User: The target is a DUF4406 domain-containing protein from uncultured Selenomonas sp.

Target sequence: MKKYYLSHPYTGNETENIASARRKKVMIQASCTDALVINPLDFFLGIDEVLTHAEVMEKAIFLLKDCDAMILCAGWQDSKGCQEEDVYAKENGIGVIPFSKWDMGACS

Starting minibinder: NEFKKVEKIMKKMADKPDPEEAKKAIEKLKNPELKKLAKEIVEKFAKFEDVAKLVQALKKLKEEKEKN

Backbone model:
Amino acid sequence: MKKYYLSHPYTGNETENIASARRKKVMIQASCTDALVINPLDFFLGIDEVLTHAEVMEKAIFLLKDCDAMILCAGWQDSKGCQEEDVYAKENGIGVIPFSKWDMGACS
Amino acid sequence: NEFKKVEKIMKKMADKPDPEEAKKAIEKLKNPELKKLAKEIVEKFAKFEDVAKLVQALKKLKEEKEKN
């Protein structure tokens, strides 16, 4: 079973970023029923005030390290978390697909 | 290909909803089934209602078209 990691900005516009990430996660998951789409923001909801950035990123990378590809969302260039995920994916041979270029046919 | 236009509307509504921009794109659609589906997407995506159902509906219409 393929695993896809959704790399999405969070900080600075948290409510809208959570909503956007959830819509994108569900859109991709419903397009790719034979895969698992991982939205790391769903894992950190409500606990981001008690974890440092480094602690969040350690857990996020733990999820990403075993994924087959990463879907990289708009705004990533201004997001420290997305940039760290992008560096990790590239250094570890995890394919990076911009959401802007993702389509329903990509799931086969 | 109007199918790709509806998919683009869906992606935009998932990313950053702009109902007025989407309505203008919908008005250009000629296929009545795709037009109806696009209107539902605009109404429901921002509210996180039926997102998976609407995605599946678009996928099924695409598969039916490709069989013929």
């Amino acid at each position: 079973m393929k695993k896809y990691y959704l790399s999405h900005p969070y900080t600075g516009n948290e409510t809208e970023n959570i909503a956007s990430a959830r819509r994108k996660k569900v859109m991709i998951q419903a397009s790719c029923t034979d895969a698992l789409v991982i939205n790391p923001l769903d894992f950190f909801l409500g606990i981001d005030e008690v974890l440092t950035h480094a602690e969040v990123m350690e857990k996020a990378i733990f999820l990403l390290k075993d994924c087959d590809a990463m879907i990289l969302c708009a705004g990533w260039q201004d997001s420290k978390g997305c940039q760290e995920e992008d560096v990790y994916a590239k250094e570890n041979g995890i394919g990076v697909i911009p959401f802007s270029k993702w389509d329903m046919g990509a799931c086969s | 290909n109007e199918f790709k236009k509806v998919e683009k509307i869906m992606k935009k509504m998932a990313d950053k909803p702009d109902p007025e921009e989407a309505k203008k794109a919908i008005e250009k659609l000629k296929n009545p089934e795709l037009k109806k589906l696009a209107k539902e997407i605009v109404e429901k995506f921002a509210k996180f209602e039926d997102v998976a159902k609407l995605v599946q509906a678009l996928k099924k219409l695409k598969e039916e078209k490709e069989k013929n």

Expert: Every structure and binding outcome here is a computed prediction, not a measurement.

User: How would you describe the impact of changing the binder's Asp15 to Ala, Phe48 to Tyr and Lys62 to Arg?

Expert: Strongly negative, the predictions say. Ala15 loses the salt bridge to the target's Lys24. Phe48 rests against the target's Arg22, Arg23 and Val26, whereas Tyr keeps only Arg22. Either loss could matter; position 62 stays peripheral. The starting design remains the template.

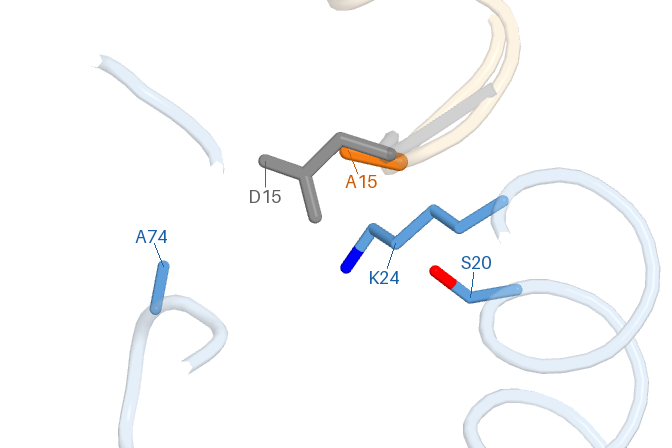
Asp15 to Ala, old side chain gray and new orange, with target residues Ser20, Lys24 and Ala74 in blue. Here and below, any dashes link polar atoms that lie close in one sampled model; some don't hold up in repeat predictions, and the text doesn't count them.

User: How does Glu7 to Arg, Asp15 to Gly and Phe45 to Tyr stack up against the template?

Expert: Far behind in predicted binding. Arg7 turns a like-charge encounter with the target's Asp103 into a salt bridge, and Tyr45 hydrogen-bonds to its Arg23 backbone. However, the bond to its Met104 backbone and the Lys24 salt bridge disappear, perhaps outweighing those gains.

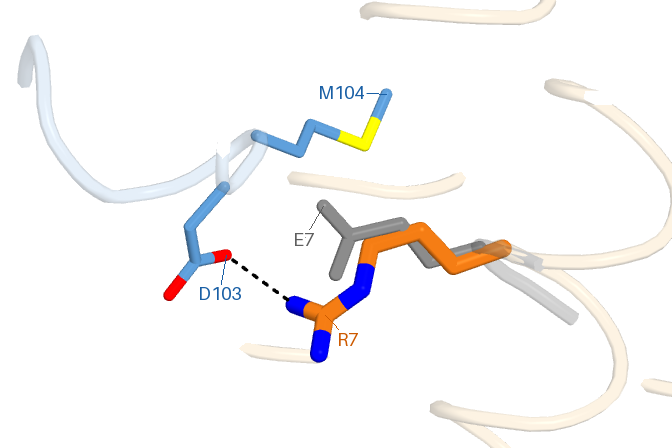
Glu7 to Arg, with target Asp103 and Met104.

User: Is Ala14 to Tyr, Leu58 to Asp and Lys59 to Trp worth synthesizing for tighter binding?

Expert: No, predicted binding is much worse, with no reliable placement. Ala14 nestles against the target's Arg23 and Lys24, where Tyr may not fit. Leu58 and Lys59 both touch its Met104, an unlikely partner for charged Asp.

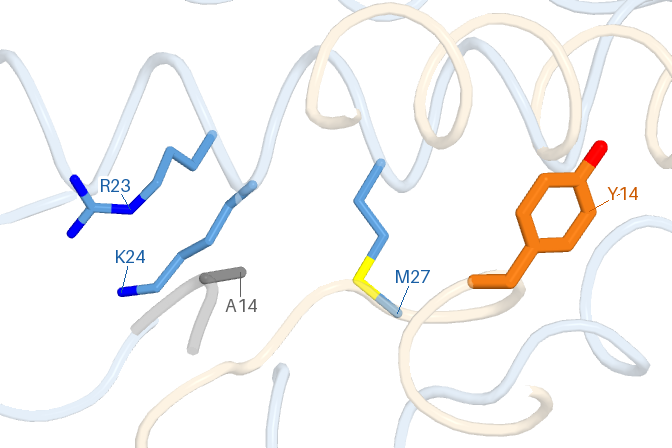
Ala14 to Tyr, overlaid on the earlier pose, with target Arg23, Lys24 and Met27.

User: Explain what Val6 to Ala, Pro19 to Leu and Glu66 to His do to binding.

Expert: They severely impair predicted binding, leaving the pose uncertain. None of the original residues steadily touches the target, so contacts don't explain it. The binder's own fold may suffer.

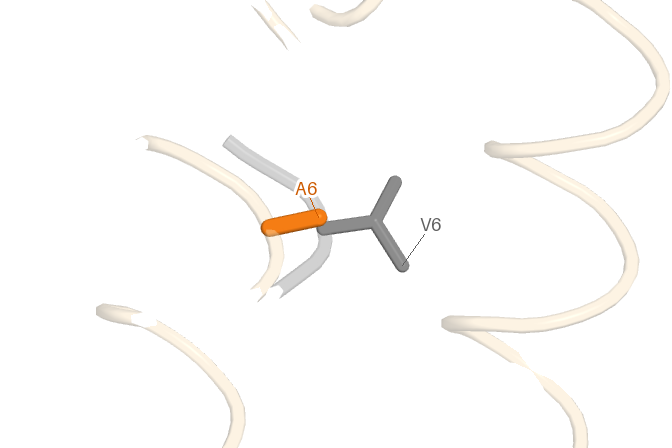
Val6 to Ala, with no target residue close enough to draw.

User: Before I order Glu7 to Asp, Phe45 to Tyr and Ala46 to Gly, do they hurt binding?

Expert: Yes, predicted binding suffers badly. Tyr45 bonds to the target's Arg23, but the shorter Asp7 loses the Met104 backbone bond, and the binder's Val51 leaves the target's Val26. Glycine might also loosen the third helix.

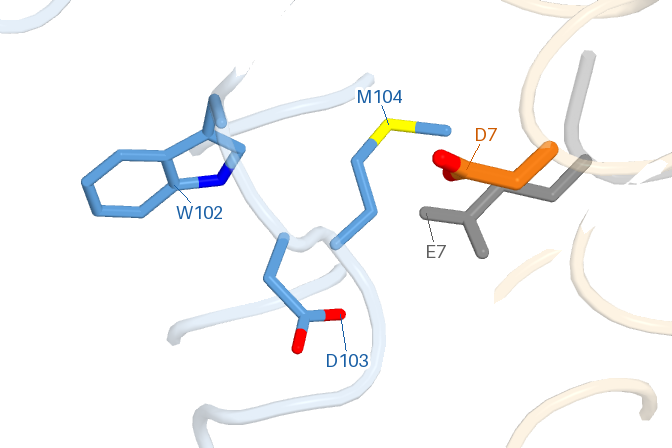
Glu7 to Asp, with target Trp102, Asp103 and Met104.

User: Would Glu63 to Ala, Lys65 to Ala and Glu66 to His bind weaker than the template, or stronger?

Expert: Stronger, by prediction, and this becomes the template. These fourth-helix positions have no steady target contact before or after, so the interface offers no explanation. Alanine's preference for helices may contribute.

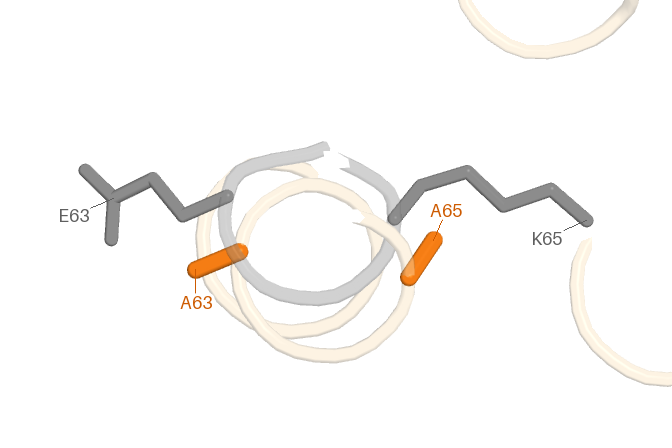
Lys65 to Ala and Glu63 to Ala, with no target residue within drawing range.

User: What is the impact of Pro17 to Arg, Ala46 to His and Phe48 to Val?

Expert: Very negative, as modelled. Pro17 lies against the target's Arg23, so Arg there brings two positive charges together. Little Val48 loses all the ring's contacts with the target's Arg22, Arg23 and Val26. Both plausibly hurt.

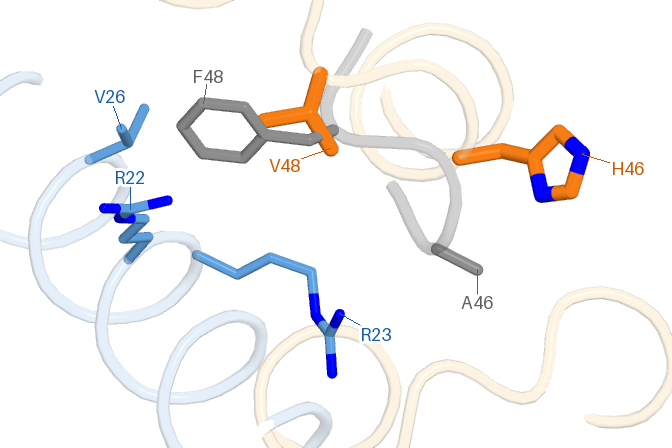
Phe48 to Val and Ala46 to His, with target Arg22, Arg23 and Val26.

User: Where does Glu7 to Asn, Lys11 to Arg and Ala46 to Glu stand against the template?

Expert: Far behind, in the predictions. Asn7 adds a bond to the target's Trp102 backbone, but Arg11 loses lysine's bond to its Phe99 backbone. The binder's Val51, Val55 and Lys59 also shed packing, suggesting a poorer overall fit.

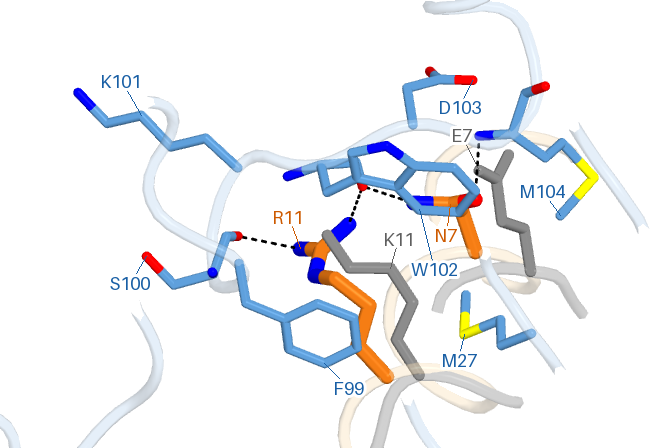
Lys11 to Arg and Glu7 to Asn, with target Met27 and Phe99 through Met104.

User: Is Phe45 to Ile, Phe48 to Leu and Val55 to Phe worth making?

Expert: No, it is expected to bind far worse. Ile45 and Leu48 both pack against the target. But where Val55 fits against the target's Met27, Ala30 and Ser31, Phe touches only Met27. Its bulk may displace the binder, whose Glu7 and Lys11 each lose a hydrogen bond.

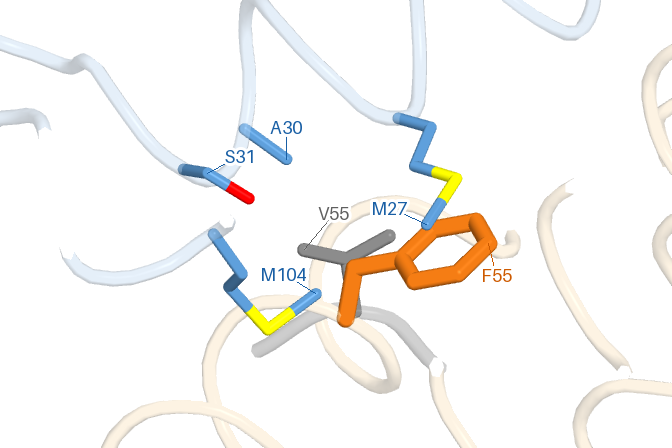
Val55 to Phe, with target Met27, Ala30, Ser31 and Met104.

User: Explain the effect of Glu7 to Thr, Asp15 to Asn and Phe48 to Trp.

Expert: They sharply weaken predicted binding, and no dependable pose emerges. Asn lacks the charge that pairs with the target's Lys24, Thr may fall short of its Met104, and Trp may crowd its Val26.

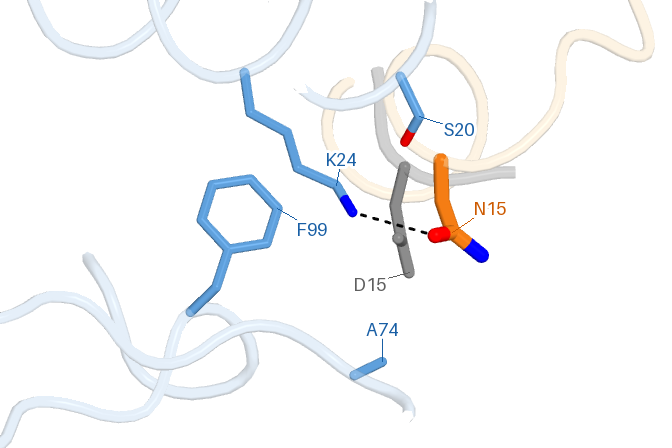
Asp15 to Asn, with target Ser20, Lys24, Ala74 and Phe99.

User: Before I order Lys11 to Gln, Val51 to Trp and Gln56 to Val, does binding suffer?

Expert: Yes, heavily, according to the predictions. Gln11 preserves lysine's contacts, while Val56 loses a bond to the target's Ala30 backbone. Trp51 reaches beyond the target's Val26 to Arg23, possibly displacing the binder's Phe48, which loses that arginine.

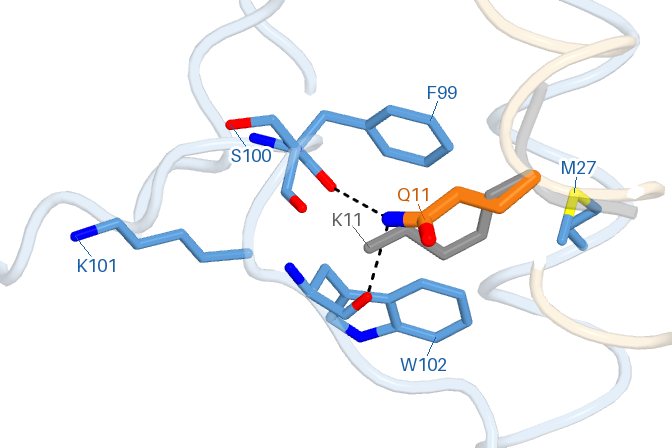
Lys11 to Gln, with target Met27 and Phe99 through Trp102.

User: Would Lys11 to Tyr, Phe45 to Asp and Phe48 to Tyr bind weaker or stronger?

Expert: Much weaker, as computed. Tyr11 packs more widely and bonds to the target's Met27 backbone, but gives up the bonds to its Phe99, Ser100 and Trp102. Asp45 only grazes the target's Arg23, and Tyr48 again loses it. Extra bulk apparently cannot compensate.

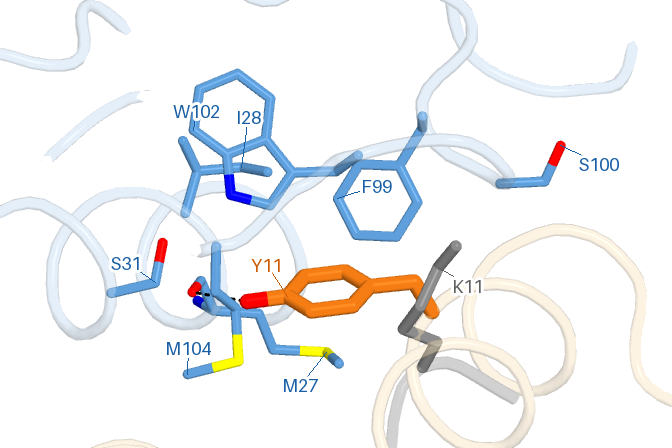
Lys11 to Tyr, with target residues including Met27, Phe99, Ser100 and Trp102.

User: How would you describe the impact of Glu7 to Asp, Asp15 to Ser and Ala52 to Leu?

Expert: Predicted to be strongly negative, with no trustworthy pose. Ser cannot form the salt bridge with the target's Lys24, Asp7 has less reach, and Leu may crowd the target's Val26 and Ala30, which Ala52 just brushes.

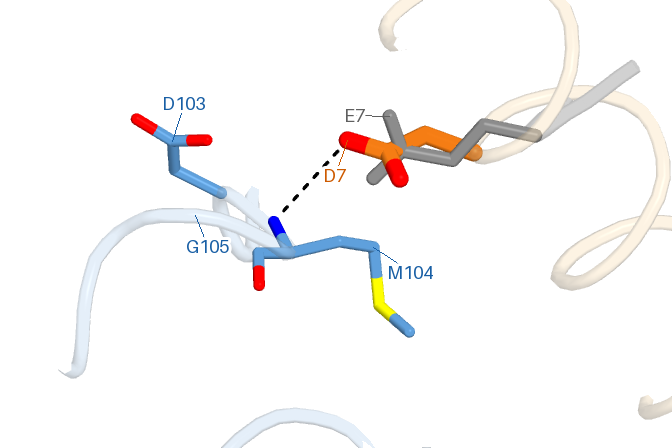
Glu7 to Asp, with target Asp103, Met104 and Gly105.

User: How does Asp18 to Asn, Lys44 to Leu and Gln56 to Glu stack up?

Expert: Ahead in predicted binding, so it becomes the template. None of the new residues steadily touches the target, and Glu56 drops the Ala30 backbone bond. The binder seems to resettle: its Phe3 now meets the target's Met104 and Gly105, and its Lys11 packs against Trp102 while losing the Phe99 bond. That may explain the gain, though no single change can be credited.

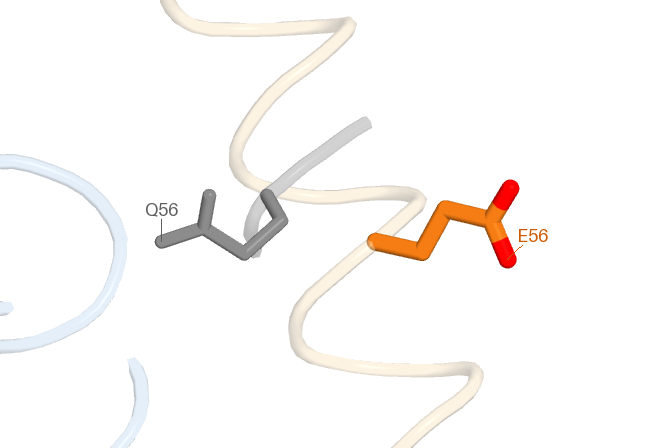
Gln56 to Glu, with the old binder overlaid on the new pose and no target residue close enough to draw.

User: Is Glu2 to Asp, Glu7 to Gln and Lys60 to Glu worth synthesizing?

Expert: Probably not; predicted binding is about unchanged, so the template stays. Gln7 replaces the like-charge encounter with the target's Asp103 with a hydrogen bond, but the binder's Lys4 loses its salt bridge there, perhaps cancelling the benefit. Positions 2 and 60 stay off the interface.

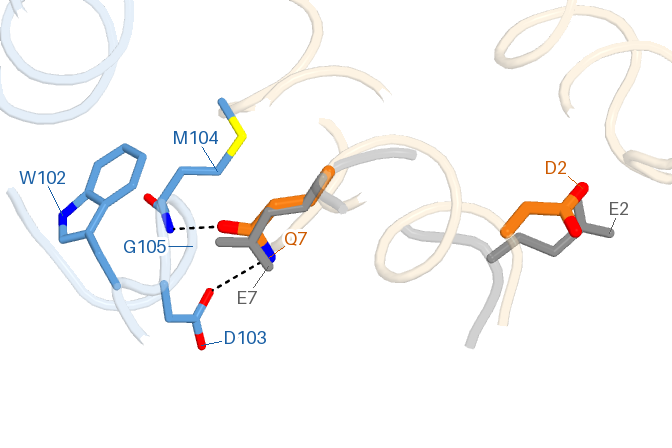
Glu7 to Gln and Glu2 to Asp, with target Trp102 through Gly105.

User: Explain what Glu7 to Gln, Leu34 to Ile and Lys67 to Ser do.

Expert: They greatly impair predicted binding. Gln7 makes the same trade at the target's Asp103, while the binder's Leu61 and Lys62 lose packing against its Met104 and Gly105, respectively. Since Gln7 is tolerated in the previous round, the other changes may be acting indirectly; neither touches the target.

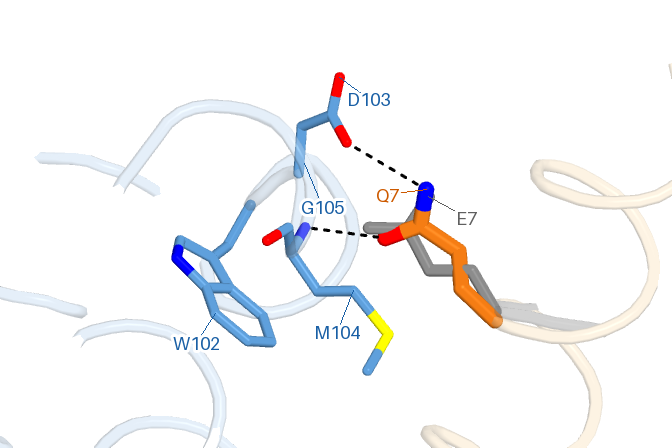
Glu7 to Gln, with target Trp102 through Gly105.

User: Before I order Ala14 to Tyr, Phe45 to Trp and Lys59 to Val, do they hurt?

Expert: Yes, predicted binding falls steeply and the placement is unresolved. Phe45 now lies against the target's Arg23 and Met27, and Ala14 also meets Arg23, so larger rings may overcrowd that patch. Lys59 is only marginally involved in this template.

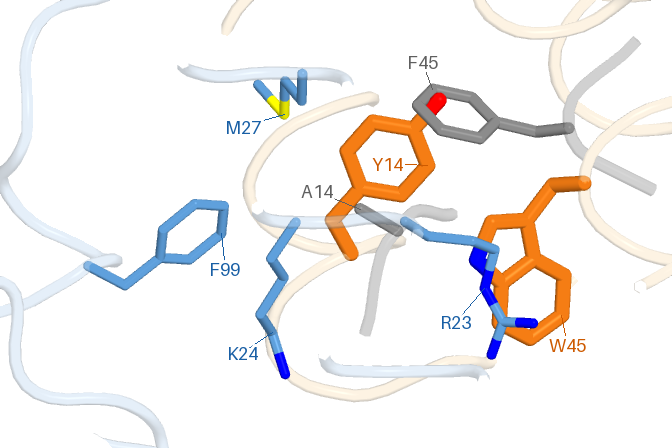
Ala14 to Tyr and Phe45 to Trp, with target Arg23, Lys24, Met27 and Phe99.

User: Would Ala14 to Asp, Asp15 to Leu and Lys59 to Phe bind weaker or stronger?

Expert: Far weaker, by prediction, without a credible pose. Leu15 removes the charge partner of the target's Lys24. Moving the acid to position 14 brings no rescue, perhaps because that spot is too tight.

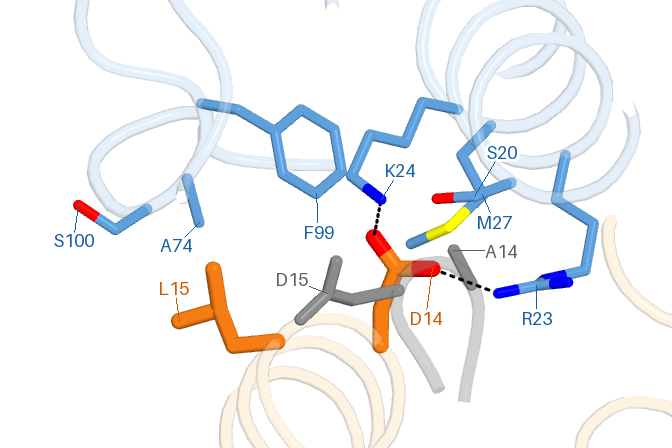
Ala14 to Asp and Asp15 to Leu, with target residues including Ser20, Arg23, Lys24 and Met27.

User: Which design is best overall, and what does this target want?

Expert: The best predicted binder carries Asp18 to Asn, Lys44 to Leu, Gln56 to Glu, Glu63 to Ala, Lys65 to Ala and Glu66 to His.

Final sequence: NEFKKVEKIMKKMADKPNPEEAKKAIEKLKNPELKKLAKEIVELFAKFEDVAKLVEALKKLKAEAHKN

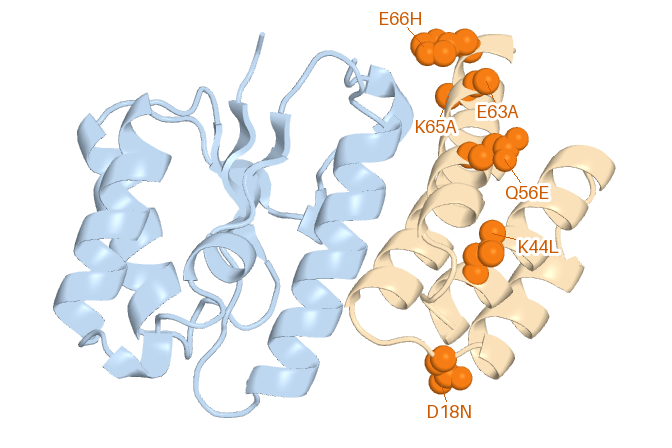
The final complex, target pale blue and binder pale orange, with side chains that differ from the start as orange spheres.

The predictions favor nonpolar cover for the target's helix from Arg22 to Ala30, supplied by the binder's Met10, Pro17, Phe45, Phe48, Val51, Leu54, Val55 and Leu58. Beside the target's Lys24, they favor a small residue at binder position 14 and an acid at 15.

Near the target's C-terminus, they favor long polar side chains, the binder's Glu7 (or possibly Gln), Lys11 and Lys62, bonding to backbone. The binder's Lys4 pairs with the target's Asp103, while its Phe3 and Leu61 cover Met104.

They disfavor bulk at binder positions 14, 51 and 55, shortening Glu7, and replacing Lys11, Asp15 or Phe48, though these changes always come with others. Both predicted gains arise from new residues outside the interface, but changes there can also be costly.